Researcher: The target is the small ribosomal subunit protein bS6 from Aquificota. The site under discussion covers its beta strands and the neighbouring helices and loops, and the binder is a nanobody.

Target sequence: MRYYELVFVLKPTLTEEEISSKVESVQSLITSNGGEIYNFEKWGRKELAYPIQNFNSGYYFIINFKTENYELPSKLEYNLRLDEDVIRFLAFKTKPPKKEEVKEETSAEKVEAAE

Starting nanobody: QVQLQESGGGLVQPGGSLRLSCAASGSTSRISVMGWYRQDPGKGRELVALIGRYGTTMYAGSVKGRFTISRDNAKNTVYLEMSSLKPEDTAVYYCNANVQISSYGNEDFWGQGTQVTVSS

Modelled complex:
Amino acid sequence: MRYYELVFVLKPTLTEEEISSKVESVQSLITSNGGEIYNFEKWGRKELAYPIQNFNSGYYFIINFKTENYELPSKLEYNLRLDEDVIRFLAFKTKPPKKEEVKEETSAEKVEAAE
Amino acid sequence: QVQLQESGGGLVQPGGSLRLSCAASGSTSRISVMGWYRQDPGKGRELVALIGRYGTTMYAGSVKGRFTISRDNAKNTVYLEMSSLKPEDTAVYYCNANVQISSYGNEDFWGQGTQVTVSS
């Protein structure tokens, strides 16, 4: 079992319906190929550090998934590279979610909470 | 509605450290990402750091390796540990929470800002 994170960015010119359809397509690609999504985050429109395809911003999404299909990240990146509406993406291996994040409020743990 | 309260700003010498805190209150269940931006007078707000629900982070290149963002989901509080501070880090620092209001509609909420001044 391996854990992965996908960060992907959609064109800022997409309508809400186009965004929803694209996100569902990406999620389905993961789940249909043996991935289990355990976190999905919509970060909204964020400025890019540098322009991509003449865009200065994009809609940012985070998907955390786990899988035993170790070719899934490569298949995911291959499909995203061909998608005109995806202006940036990165999939990378991550650590499993921490089971013992019981309280992050302790001062000692907060000193070491930096990623 | 989400309300954000920053604390921890101040004056430090170059090379010094500060810890900023931001507590969210109100309708916090739909917060997706929290973070920090900073602003010089007359300019737009610049991203400093963001953190997601599972601890995924994003840093501006100018602060990576010096600043650390963390999040306590039980308290709806985000922290920014700033070290090796430089005069160019001088700015008003704003806490940000991004809240989902529809399938892909989002609204940003901002704190009042806290001044960080780095000078000898």

Modeller: Every structure and binding effect here is a computed prediction, with nothing measured in a laboratory. Numbering runs sequentially along each chain, not by an antibody scheme.

Researcher: The first trial makes S32Y and V33I in the binding loop CDR1, T57D in CDR2 and G105N in CDR3. Summarise the consequence for binding.

Modeller: The starting design has no reliable pose to read contacts from. Predicted binding is reduced. The variant cannot be placed either, so the cause is unclear and the start is kept.

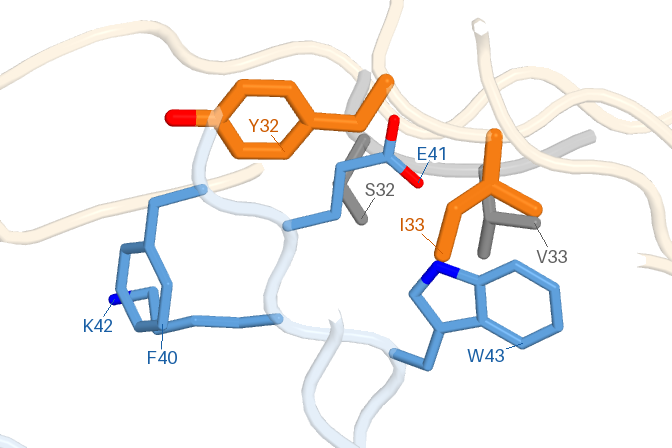
S32Y and V33I near target F40, E41, K42 and W43, with old side chains gray, new ones orange and target residues blue. The close-ups each come from a single predicted structure, whose polar contacts are dashed; the text counts only contacts that most of the models share.

Researcher: Evaluate the effect of R30N and V33P, both in CDR1, on affinity.

Modeller: Predicted affinity increases greatly, making this the best design so far. A credible pose appears, with binder P33 against target W43 and binder N30 making no lasting contact. Proline may stiffen the loop while covering the tryptophan ring, though either mutation could be responsible.

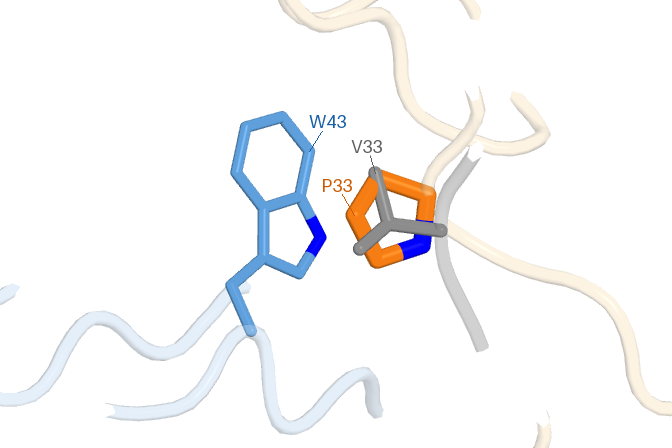
V33P beside target W43.

Researcher: How do G52I and M58D in CDR2 alter the interaction?

Modeller: Binder G52 grazes target E41 and W43, while M58 rests on target W43, K46 and Y60. The modelled interaction is greatly diminished, and no dependable pose remains. Isoleucine may crowd a tight space, or aspartate may bury a charge against aromatic rings.

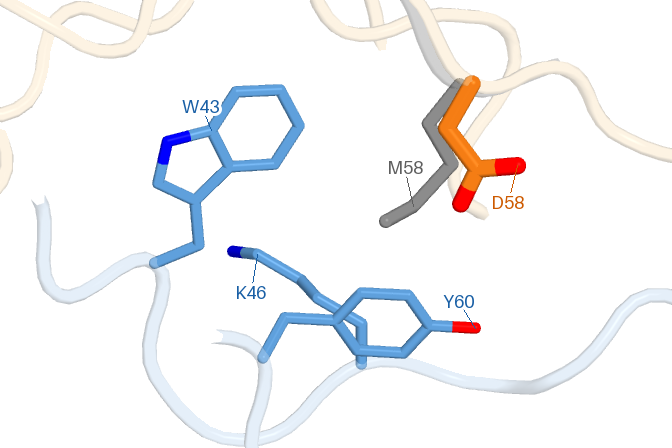
M58D laid onto the earlier pose, with target W43, K46 and Y60.

Researcher: In CDR3, N98 brushes target K42. Is the N98Q variant a stronger binder?

Modeller: Yes, it is predicted to be stronger, and it carries forward. The pose shifts and binder Q98 hydrogen-bonds to target K46, plausibly because the longer side chain gives the amide more reach.

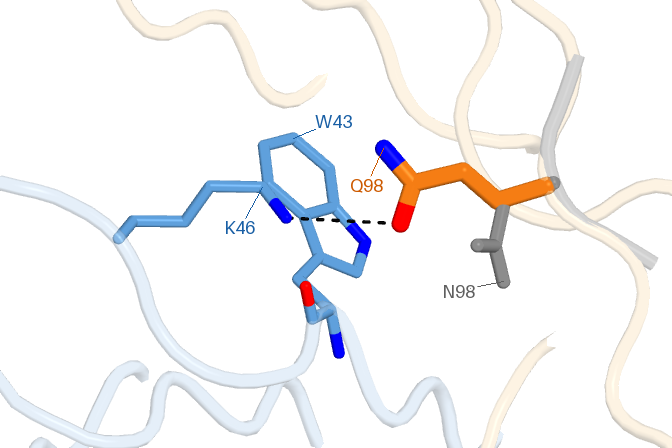
N98Q near target W43 and K46, with the old binder laid onto the new pose.

Researcher: Do S32G, Q100T, S103I and G105Y together weaken or strengthen binding?

Modeller: Binder S32 hydrogen-bonds to target E41, while Q100 and the backbone of S103 meet target K42. The set strengthens predicted binding and is kept.

The pose moves again. Binder I103 retains the backbone bond and nestles against target S20, V23, E24 and F40. Binder T100 also meets that phenylalanine, G32 and Y105 make only light contact, and framework Y37 gains a hydrogen bond to target K46. Burying isoleucine between helix and strand is a plausible contributor, but it is not isolated.

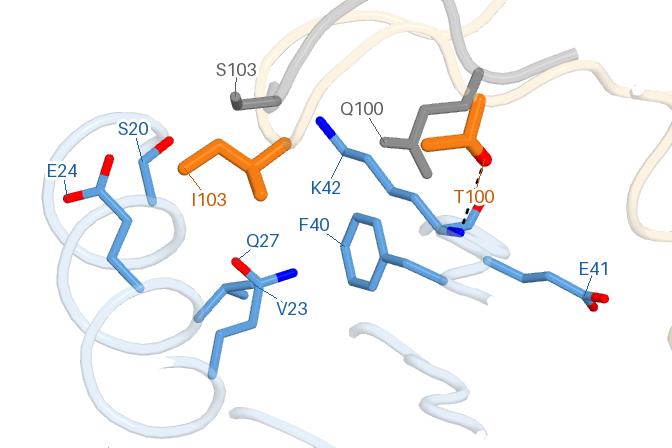
S103I and Q100T near target S20, V23, E24, F40 and K42, with the old binder laid onto the new pose.

Researcher: What's the likely effect of R53I, Y54W, S102P and N106Q?

Modeller: Binder R53 and Y54 both hydrogen-bond to the backbone of target E101, S102 to that of target A114, and N106 to that of target K42. A large loss in binding is likely. The pose becomes uncertain, perhaps because several polar anchors change at once.

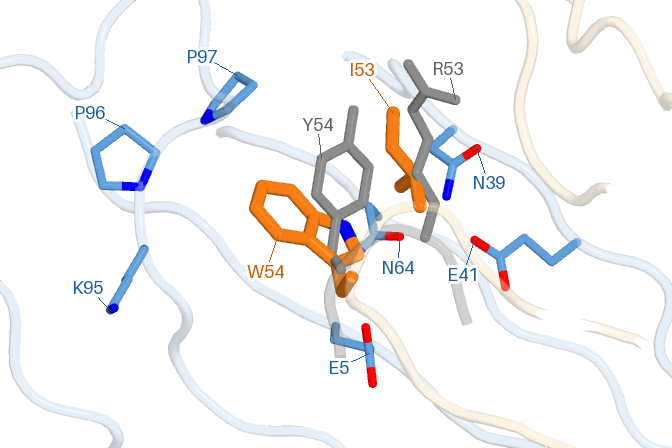
Y54W and R53I near target N39, E41, N64 and P97.

Researcher: Binder N30 skims target K103 and E104, and S102 holds target A114. Summarise the consequence of N30G with S102D.

Modeller: Predicted binding is essentially unaltered, and neither is adopted. Binder G30 has no stable partner and D102 just reaches target F40, suggesting that the old contacts are dispensable.

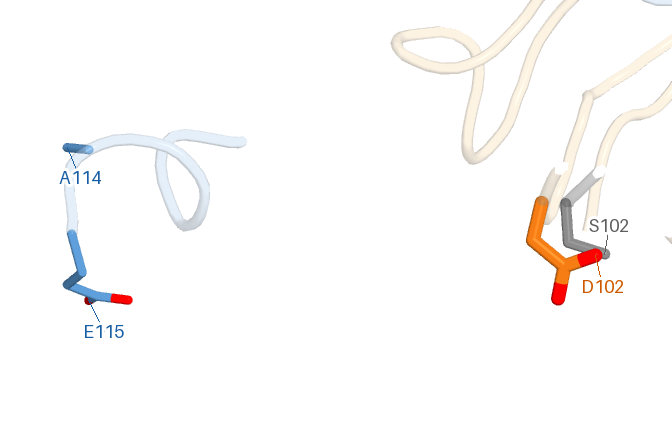
S102D with target A114 and E115.

Researcher: Evaluate T100I, S102N, Y105T and N106D, all in CDR3.

Modeller: Binder T100 lies on target F40, S102 on target A114, and Y105 and N106 by target K42. There is no discernible effect on computed affinity, so the set is left behind. Binder I100 covers target F40 and E41, and D106 forms a salt bridge with target K42, which may only compensate for the lost hydrogen bonds.

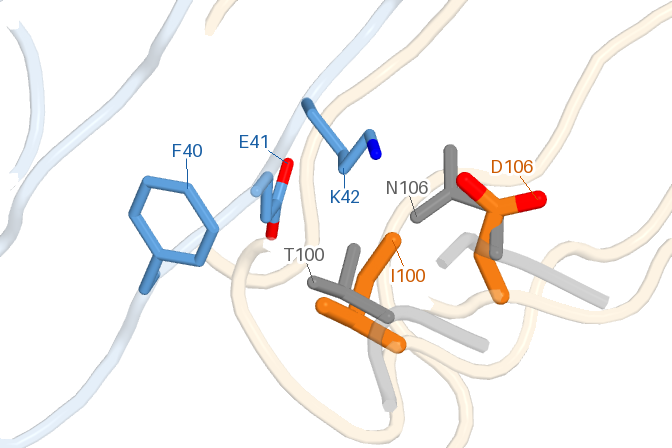
T100I and N106D with target F40, E41 and K42.

Researcher: State how G32T, S102A, Y105N and N106D alter the interaction.

Modeller: Binder G32 lightly touches target E41 and K103, and the others contact target A114 and K42 as before. The predicted interaction is sharply diminished. In a shifted pose, binder T32 presses on target E41, P33 loses that contact, and D106 forms no salt bridge. Added bulk at position 32 may displace the loop.

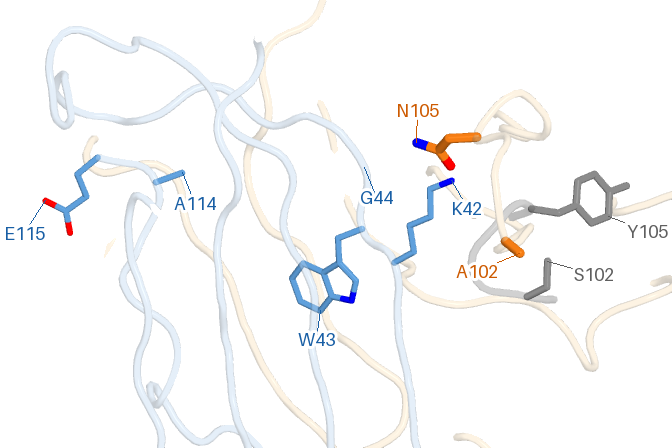
S102A and Y105N with target K42, W43 and A114.

Researcher: Is a variant with N30K, R53Y, I101E and S102H a stronger binder?

Modeller: Binder N30 sits by target K103, R53 bonds to target E41 and E101, and I101 and S102 lean on target A114. No, it is predicted to be weaker. Binder K30 gains a hydrogen bond to target N39, but Y53 loses the one to target E101, and binder positions 101 and 102 disengage. Those losses may outweigh the gain.

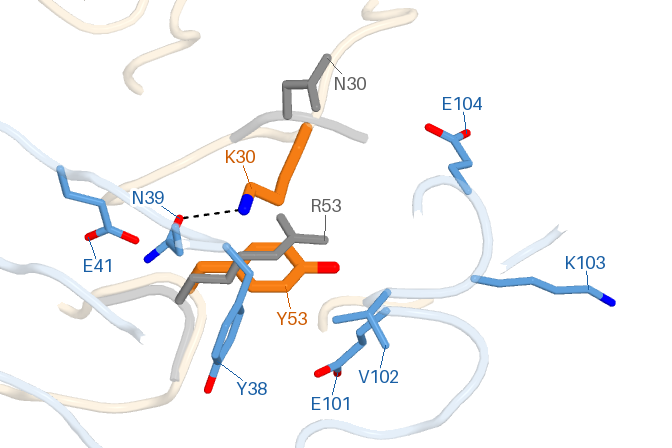
R53Y and N30K with target N39, E41, E101 and K103.

Researcher: Does Y54F alone weaken or strengthen binding?

Modeller: Binder Y54 lies against target Y38, N39, N64 and P97 and bonds to the backbone of target E101. The mutation weakens predicted binding. Phenylalanine preserves the packing but lacks the hydroxyl, so that hydrogen bond seems useful in this particular design.

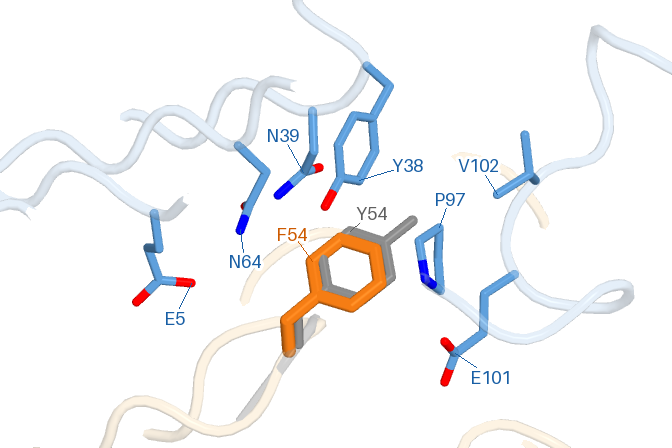
Y54F among target Y38, N39, N64, P97 and E101.

Researcher: What's the likely effect of pairing Y54F with M58L?

Modeller: Binder Y54 starts from those same contacts, and M58 from target W43, K46 and Y60. A large loss is expected. Binder L58 keeps methionine's partners, but elsewhere L47 leaves target K46 and Y104 loses its bond to target E24. Since Y54F alone costs less, the branched leucine may fit less comfortably in this setting.

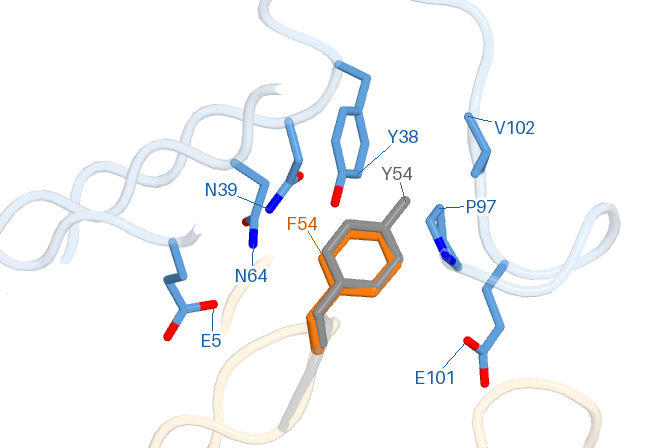
Y54F with target Y38, N39, N64, P97 and E101.

Researcher: Summarise the consequence of Y54F and M58L together with I101Y and N106T.

Modeller: Binder positions 54 and 58 start as before, I101 rests on target A114, and N106 bonds to the backbone of target K42. Predicted binding is enhanced, and all four enter the best design so far.

Binder F54 and L58 keep their packing, Y101 has no consistent contact, and T106 lies against target K42. Binder R53 and A74 gain packing on target E101 and E100, respectively. The CDR3 pair turns an unfavourable combination into a favourable one, though the contacts do not clearly explain how.

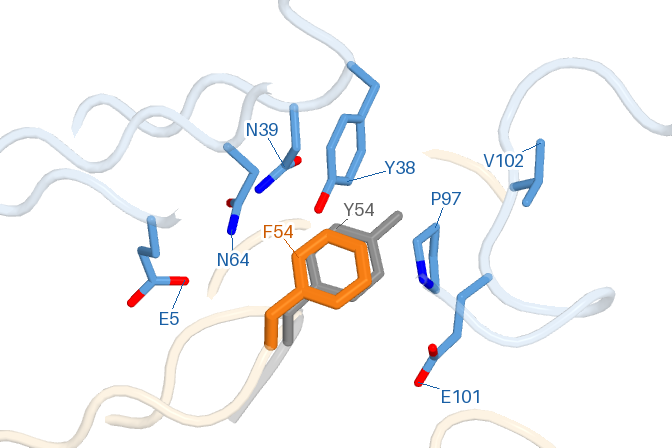
Y54F beside target Y38, N39, N64, P97 and E101.

Researcher: Evaluate the effect of N30P, L50E, I103L and Y104R on affinity.

Modeller: Binder N30 grazes target K103, L50 covers target W43, I103 fits against target S20, V23, F40 and F61, and Y104 bonds to target E24. Predicted affinity decreases steeply, leaving no trustworthy pose. A charge beside the tryptophan or a reshaped CDR3 tip could each spoil nonpolar packing.

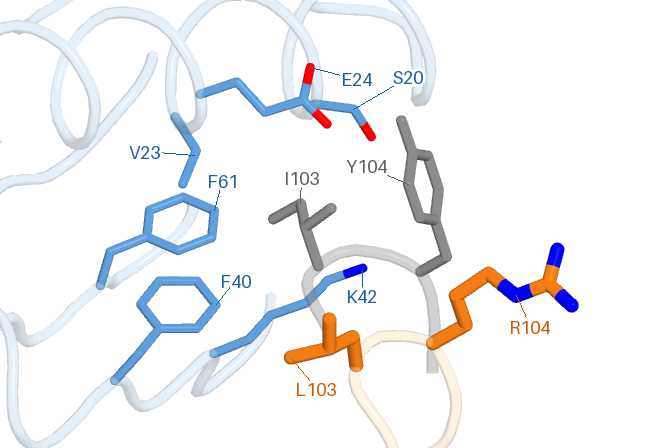
I103L and Y104R laid onto the earlier pose, with target S20, V23, E24, F40 and F61.

Researcher: How do G32A, L50D, G52A and T100L alter the interaction?

Modeller: Both binder glycines skim target E41, L50 meets target W43, and T100 touches target F40 while bonding to the backbone of target K42. The modelled interaction is greatly diminished, with no reliable placement. Larger side chains may not fit along the strand, and aspartate is probably a poor partner for tryptophan.

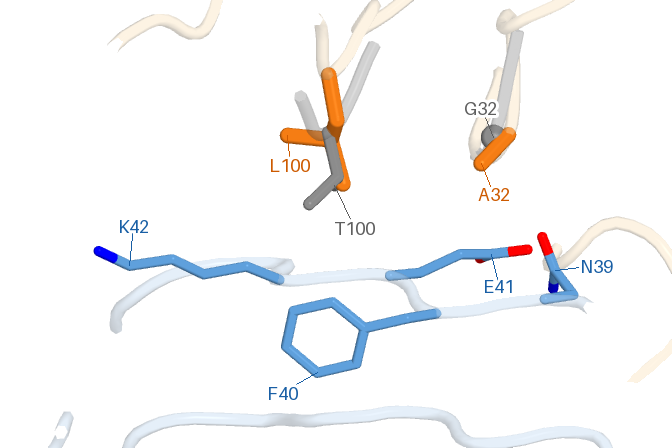
T100L and G32A laid onto the earlier pose, with target F40, E41 and K42.

Researcher: Do G32T, F54Y, L58M and I103E make a stronger binder?

Modeller: Binder G32 borders target E41, F54 and L58 occupy their aromatic patches, and I103 sits by target V23, F40 and F61. No, the prediction is far weaker. The pose shifts, binder T32 presses on target E41, and E103 only brushes target S20 and K42. Glutamate probably cannot replace isoleucine on a hydrophobic surface, though the other mutations may contribute.

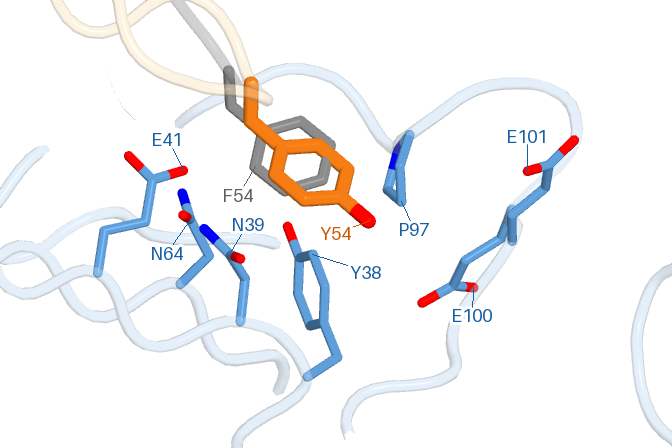
F54Y with target Y38, N39, N64 and P97.

Researcher: Does G52Y with F54K weaken or strengthen binding?

Modeller: Binder G52 lies close to target E41 and W43, and F54 spans the patch around target Y38 and P97. The pair weakens predicted binding severely, and the pose is unresolved. Tyrosine may be too bulky for glycine's space, while lysine gives up the flat ring.

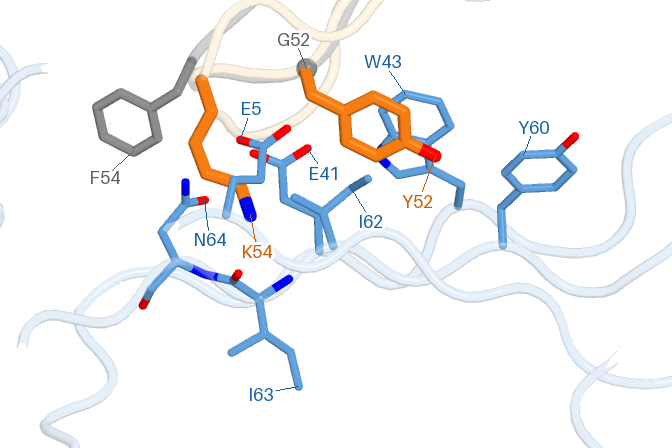
F54K and G52Y laid onto the earlier pose, with target E41, W43, I62 and N64.

Researcher: What's the likely effect of G52T, F54W, T100S and I103V?

Modeller: Binder G52 and F54 start as just described, and T100 and I103 both engage target F40 and K42. A large loss is likely, again without a dependable pose. CDR2 may be overfilled while the smaller CDR3 residues leave gaps.

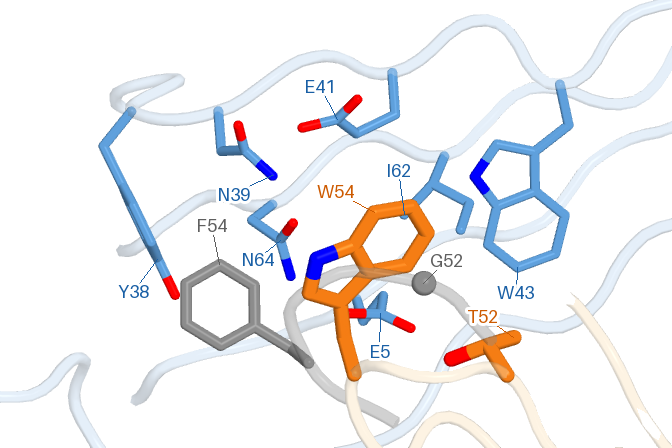
F54W and G52T with target Y38, N39, E41, W43 and N64.

Researcher: Binder F54 contacts target Y38, N39, N64, P97 and E101. Summarise the consequence of F54Y alone.

Modeller: Predicted binding is about the same, so phenylalanine stays. Tyrosine keeps the packing and restores the hydrogen bond to the backbone of target E101. Removing that hydroxyl is costly in the earlier design, so its value appears to depend on the surrounding sequence.

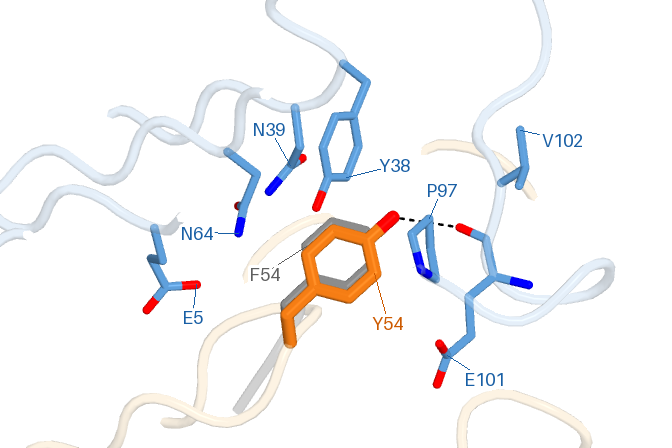
F54Y among target Y38, N39, N64, P97 and E101.

Researcher: Which design is best overall?

Modeller: It carries R30N, S32G, V33P, Y54F, M58L, N98Q, Q100T, I101Y, S103I, G105Y and N106T. It is predicted to bind far better than the start, with a confidently modelled interface.

Final sequence: QVQLQESGGGLVQPGGSLRLSCAASGSTSNIGPMGWYRQDPGKGRELVALIGRFGTTLYAGSVKGRFTISRDNAKNTVYLEMSSLKPEDTAVYYCNAQVTYSIYYTEDFWGQGTQVTVSS

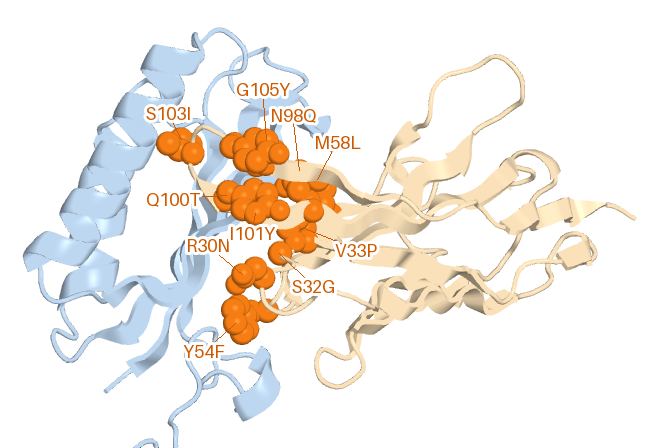
The final complex, with the target pale blue, the binder pale orange and side chains that differ from the start as orange spheres.

Researcher: What does this target want from a binder?

Modeller: The predictions favour nonpolar cover for target W43 from binder P33, L50 and position 58, where leucine or methionine serves depending on context. They favour phenylalanine or tyrosine at binder position 54, against target Y38 and P97, and isoleucine at binder position 103, against target V23, F40 and F61.

Hydrogen bonds surround that packing: binder R53 to target E41 and E101, Y37 to target K46, T56 to target E5, Y104 to target E24, and T100 and the I103 backbone to target K42. Binder positions 30 and 102 look more tolerant.

The predictions argue against enlarging binder G32 or G52, placing acids at 50, 58 or 103, or putting lysine or tryptophan at 54, although all of those warnings come from combined mutations. They also favour judging mutations in context, since a pair that is costly by itself can belong to a better design.